Q: What chemical problem does this site pose for a binder?

A: The target is a DUF3237 domain-containing protein from Actinomycetota, and the site spans strands and loops where nonpolar side chains lie among charged and polar ones. A binder has to shield the oily patches from water without burying polar groups that have no partner.

Q: Here is the target sequence: MPTLTSLCTIVVTLDFTPIGKVGTGLRIDVPFSGVATSSHWDGERPVEGVDYVTIDGNGIQQLDIRGRIGTGKEVVSYRAVGRGNEAGPMELLVFETANEELAHLNSTIAVAVGSVDGNQLTLDVSAVER

And here is the starting design, an 88-residue minibinder: NKKNKKLSDELIKLIIKKKKNGEKISEDFLEVIKEVVEHAGKAVIKIFYLAFGDDNSEKSLEELEKLLKKATSKISEKELKKLIKKLQ

Co-folded model of the target and the binder:
């Protein structure tokens, strides 16, 4: 059985930017910005990115995310896919970084569960461990 | 208060009218919905779905009106007037 270990908590403000009704559903781009906190580092690290959302014909949000945590030599890029509903988003994340101290993230898969209130998302991210 | 309630109801009527007329996503309509959903709590996505979808059934419009009433009740008189002007 894989185990889950807390990696970080992400709190971001969402900037809902509707694209419109297209063949796949209702498209919304959601730029976001905020901070990540973790027991693995001191203080807050900035987070920025975009969620490329499609709301399908059943009202389910199809999430497609590209983001960054940190800046400069500490920057970590991530990609996420997920599903969202009224209870909030659930996501699978993978990471890329050139930082040698964080290089273990390049082989890490994470999962996240979150909730949205207005334009604020709180997301609890956990690494999947063997 | 009664003035905010009247402005909220006026804004909601304009939003529903624009949706029912099949008016496409205009920049002004998008901006109004975006501002309203900042006050919508957990209903943000449902408001987007109902406002931008093509279901104009009485049940769908009633649900949209209910959600908009809750969200717009939290918006100031000054901002409600601004949003109404954008849709007129």

How much is known about the pair?

A: All the structures and effects here are computed predictions, plausible but never checked by measurement. The starting design has no reliably modelled position on the target. It serves as the current lead until a step improves on it.

Q: The first step is I25H+I45E. Should this variant bind worse than the current lead?

A: Yes, it is predicted to bind worse. The binder's Ile25 is in a loop and its Ile45 in helix 3, and both mutations replace a hydrocarbon side chain with a polar one. Neither design is placed clearly enough for contacts to explain the loss, and the two mutations cannot be judged separately. The start stays in front.

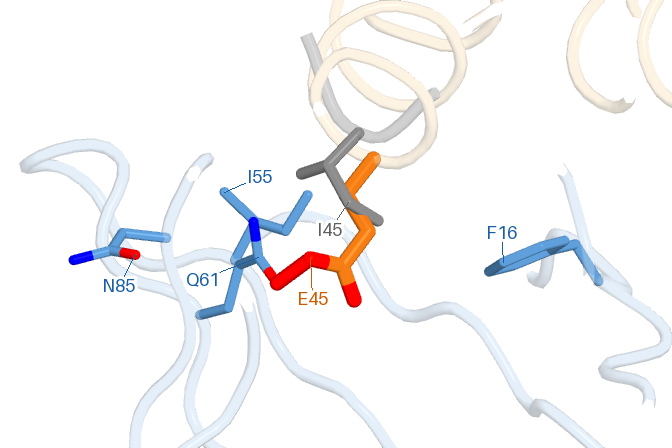
Binder mutation I45E, with the old side chain in gray, the new one in orange, and the target's Phe16, Ile55, Gln61 and Asn85 in blue. Only one of the repeated predictions is pictured each time, with dashes for its possible hydrogen bonds; only those that persist from model to model count as bonds in the text.

Q: Does A43L leave binding unchanged?

A: Yes, predicted binding is about the same. Leucine adds nonpolar surface to a binder loop, but the binder's placement is uncertain with either residue, so no contact can be assigned. The mutation is not carried forward.

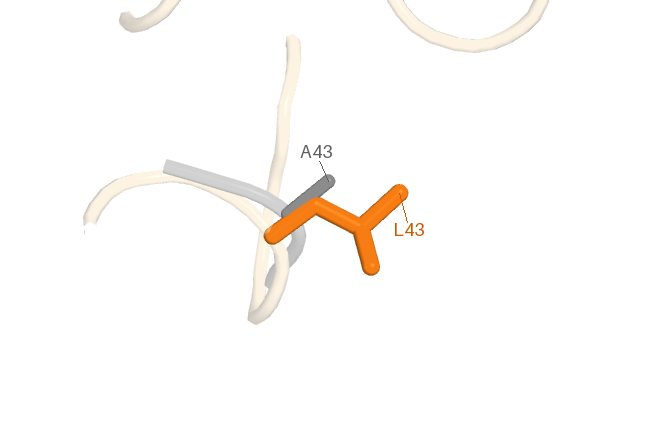
Binder mutation A43L, with no target residue near enough to be drawn.

Q: Would you keep the G41A variant or drop it?

A: Either way, expected binding hardly shifts. Alanine adds a methyl group to the binder loop and restricts its backbone. With no dependable complex before or after, this says little about what the position tolerates at an interface. Gly41 stays.

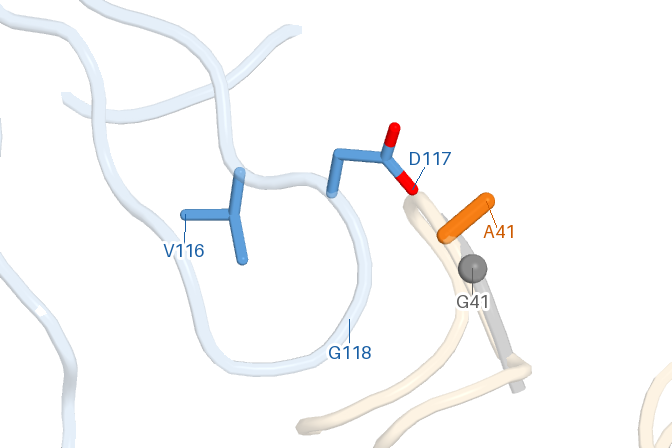
Binder mutation G41A beside the target's Val116, Asp117 and Gly118.

Q: Is E38K harmful or helpful to the complex?

A: Helpful, by a large predicted margin. The binder now takes a defined position, with its Lys38, in helix 2, just grazing the target's Gly118 and Asn119. So light a contact hardly explains the gain. One inference is that reversing the charge relieves repulsion from nearby acidic groups, such as the target's Asp117, although no salt bridge to it appears. This variant becomes the current lead.

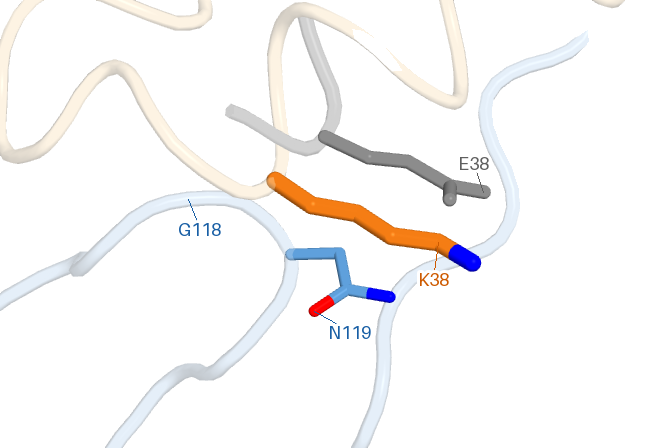
Binder mutation E38K with the target's Gly118 and Asn119.

Q: How does G41Y affect the binder's recognition of the target?

A: Predicted recognition suffers badly. In the current lead, the binder's Gly41 makes a backbone-to-backbone hydrogen bond with the target's Gly118. With tyrosine there, the complex is no longer well defined. Such a close approach of two backbones probably leaves little room for an aromatic ring, so glycine is retained.

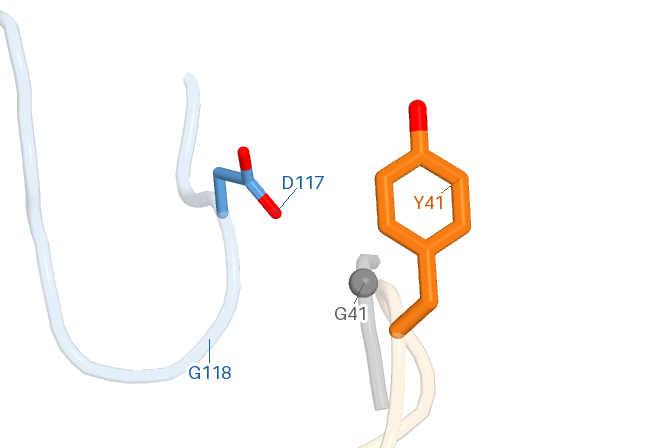
Binder mutation G41Y next to the target's Asp117 and Gly118.

Q: Does V37E+I45F help or hurt?

A: It hurts modelled binding greatly. Val37, in binder helix 2, lightly brushes the target's Gly118 and Asn119, while Glu37 brushes only Gly118. The binder's Ile45 rests against the target's Phe16, Ile55 and Gln61, and Phe45 extends that reach to Ile28, Val30 and Val53. Elsewhere, binder Lys34 gains target Phe16 and binder Phe48 gains target Ile28, but binder Val44 loses target Gly118.

Wider contact therefore need not mean a better fit. The carboxylate may be costly to shield from water, or the ring may shift the helix, but this step cannot distinguish them. Both mutations are dropped.

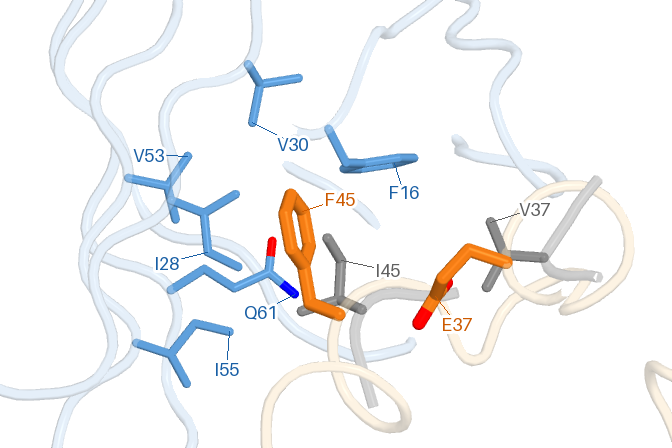
Binder mutations V37E+I45F with the target's Phe16, Ile28, Val30, Val53, Ile55 and Gln61.

Q: Should G41Y+F48A bind worse than the current lead?

A: Yes, far worse in the prediction. The binder's Tyr41 leans on the target's Asp117, in place of the backbone bond to Gly118. In binder helix 3, Phe48 covers the target's Phe16 and Pro18, whereas Ala48 reaches only Phe16. The binder's Leu30, Lys34 and Val37 also come against that ring as its Ile45 leaves it. Both the missing hydrogen bond and the smaller side chain could contribute, and neither mutation is kept.

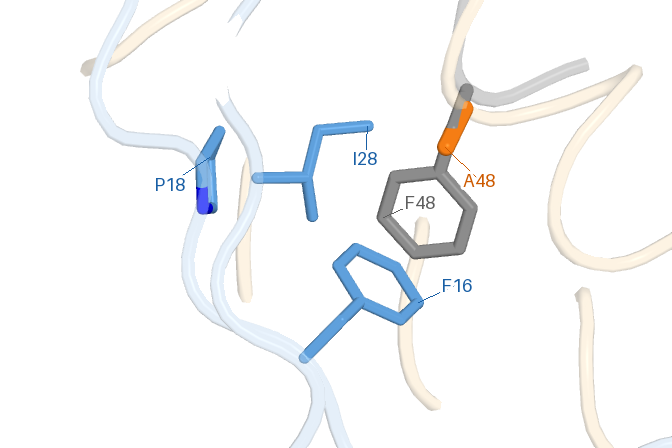
Binder mutation F48A with the target's Phe16, Pro18 and Ile28.

Q: Does K34L+V44F leave binding unchanged?

A: No, computed binding falls sharply. The binder's Lys34, in helix 2, forms a salt bridge with the target's Asp15, and its Val44, in helix 3, fits against the target's Phe16, Val116 and Gly118. The variant has no trustworthy placement. Leucine cannot pair with a charge, and phenylalanine may overfill the space that valine occupies, so either could be responsible. The current lead stands.

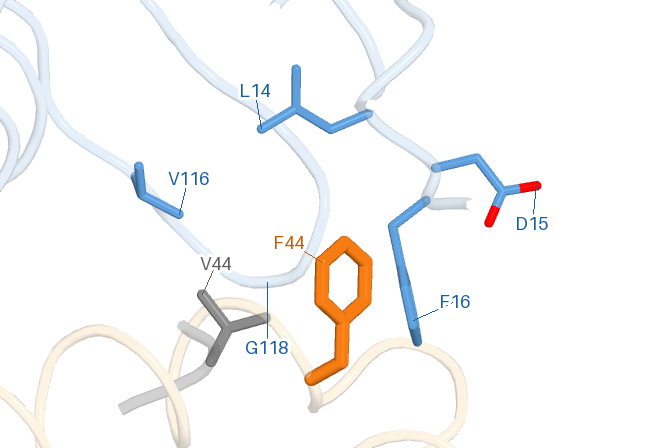
Binder mutation V44F among the target's Leu14, Asp15, Phe16, Val116 and Gly118.

Q: Would you keep F48L or drop it?

A: Keep it, since predicted binding improves. The binder's Leu48 still meets the target's Phe16, but trades Pro18 for Ile28. Binder Val37 now presses on target Phe16 and binder Lys38 on target Asn119, although binder Ile45 loses its contact with Phe16. A smaller, branched side chain may let the helices settle more comfortably while still covering nonpolar surface. The current lead now carries E38K+F48L.

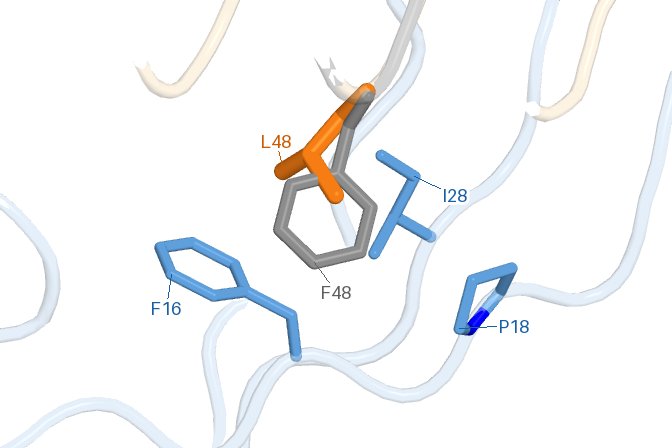
Binder mutation F48L beside the target's Phe16, Pro18 and Ile28.

Q: Is A43L+V44P harmful or helpful to the complex?

A: Helpful, according to the prediction. The binder's Ala43 has no consistent partner, whereas Leu43 lies against the target's Glu86. The binder's Pro44 keeps valine's contacts with target Phe16 and Gly118 and adds Val116, while its Ile45 regains Phe16. Proline often suits the start of a helix and may steady the entry to helix 3. A43L alone is neutral, but in a design with no defined complex, so the credit cannot be divided. Both mutations join the current lead.

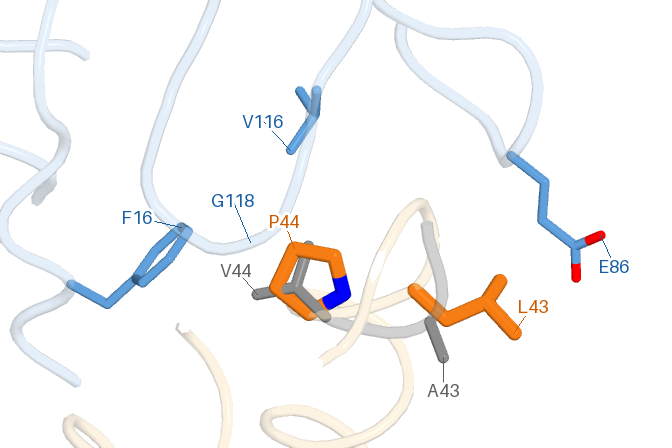
Binder mutations A43L+V44P with the target's Phe16, Glu86, Val116 and Gly118.

Q: What does S26D do to recognition of the target?

A: Modelled recognition looks essentially the same. Neither serine nor aspartate at this binder loop position makes lasting contact with the target, so the added charge probably stays in water. Ser26 remains.

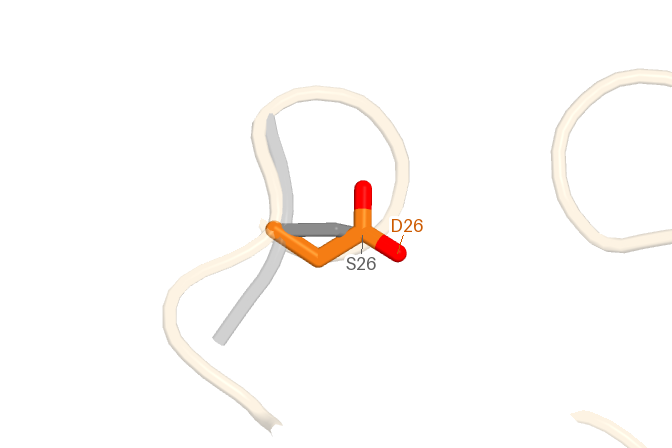
Binder mutation S26D, with no target residue close enough to show.

Q: Does V37Q help or hurt?

A: It hurts predicted binding severely. Both valine and glutamine at binder position 37 touch the target's Phe16, so the contacts alone do not explain the loss. A longer side chain with a polar amide may be a poor substitute for compact hydrocarbon against that ring. This would also fit the poor result of the pair containing V37E. Val37 stays.

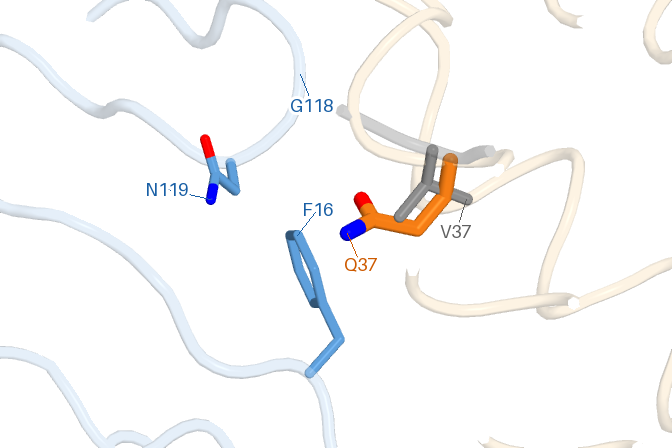
Binder mutation V37Q with the target's Phe16, Gly118 and Asn119.

Q: Should the D54V variant bind worse than the current lead?

A: No, it is expected to bind about as well. Asp54, in a binder loop, forms a salt bridge with the target's Lys21, and valine rests against the same lysine. Exposed salt bridges often contribute little because water competes for both charges, and the new packing may offset what is lost. The current lead keeps Asp54.

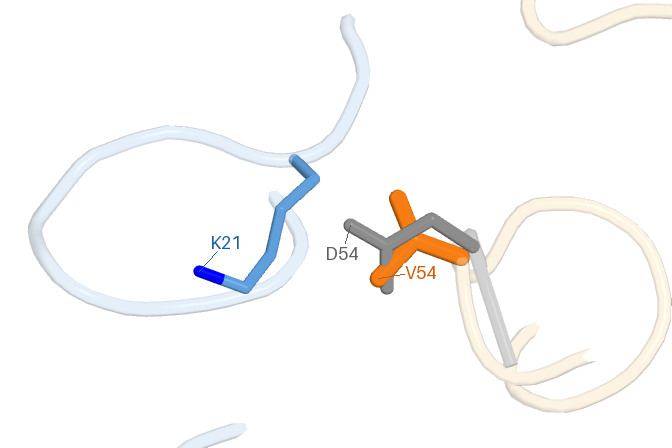
Binder mutation D54V next to the target's Lys21.

Q: Does K38A+L48F leave binding unchanged?

A: No, predicted binding drops a long way. The binder's Lys38 sits against the target's Asn119, while Ala38 only skims Gly118 and Asn119. The binder's Phe48 keeps target Phe16 and Ile28 and adds Pro18. This step removes two residues that each brought a gain on their own, so both mutations plausibly cost something, in unknown shares. Neither is adopted.

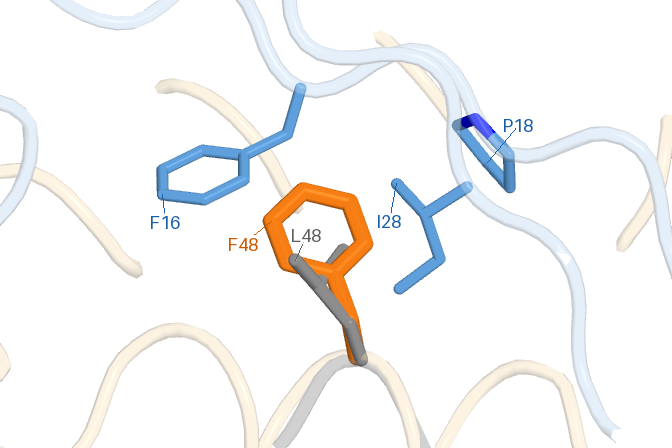
Binder mutation L48F with the target's Phe16, Pro18 and Ile28.

Q: Would you keep I25Y+I45M or drop it?

A: Keep it, as computed binding improves. The binder's Met45 retains isoleucine's contacts with the target's Phe16, Ile55 and Gln61 and also reaches Val53. Binder position 25 has no regular target contact with either residue, and the salt bridge from binder Asp54 to target Lys21 is lost. Flexible methionine may follow the strand surface better, though an indirect effect of Tyr25 cannot be excluded. Both mutations enter the current lead.

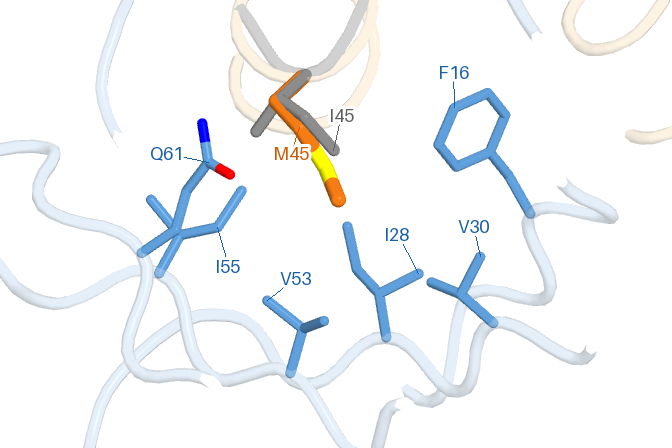
Binder mutation I45M among the target's Phe16, Ile28, Val30, Val53, Ile55 and Gln61.

Q: Is F52D harmful or helpful to the complex?

A: It is predicted to be harmful. Phe52, in binder helix 3, covers the target's Pro18 and Leu26, while Asp52 reaches only Leu26. The likely cost is losing nonpolar coverage and setting a charge beside an oily side chain. Phe52 is retained.

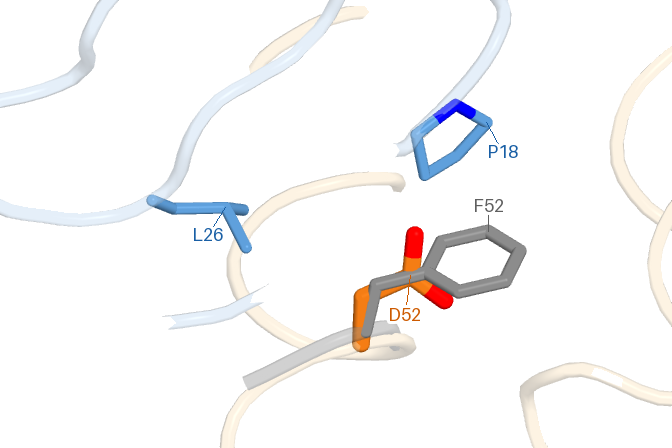
Binder mutation F52D with the target's Pro18 and Leu26.

Q: Which design is best overall?

A: The one carrying I25Y+E38K+A43L+V44P+I45M+F48L, which has a confidently modelled interface and is predicted to bind far better than the start. Its sequence is: NKKNKKLSDELIKLIIKKKKNGEKYSEDFLEVIKEVVKHAGKLPMKILYLAFGDDNSEKSLEELEKLLKKATSKISEKELKKLIKKLQ

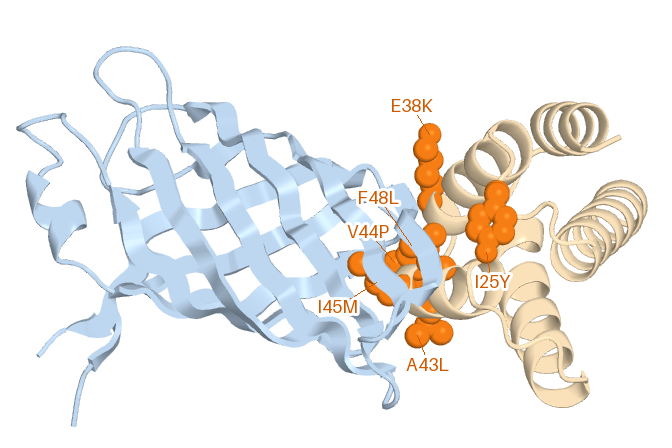
The whole final complex, with the target in pale blue, the binder in pale orange, and side chains that differ from the start as orange spheres.

Q: What does this target want from a binder?

A: The predictions favor moderately sized nonpolar side chains around the target's Phe16, supplied by the binder's Val37, Pro44, Met45 and Leu48. Beside them, the binder's Leu30, Tyr49 and Phe52 cover the patch formed by the target's Pro18, Leu26 and Ile55.

They also favor lysine at binder position 38, against target Asn119, and glycine at 41 for the backbone bond to target Gly118. Binder Lys34 pairs with target Asp15 and binder Leu43 meets target Glu86, though their individual worth is less certain. Binder positions 26 and 54 appear more tolerant.

In the binder, the predictions argue against glutamate at 38, a bulky ring at 41, a polar side chain at 37 and aspartate at 52. Around the target's Phe16, they favor a close fit over extra aromatic bulk.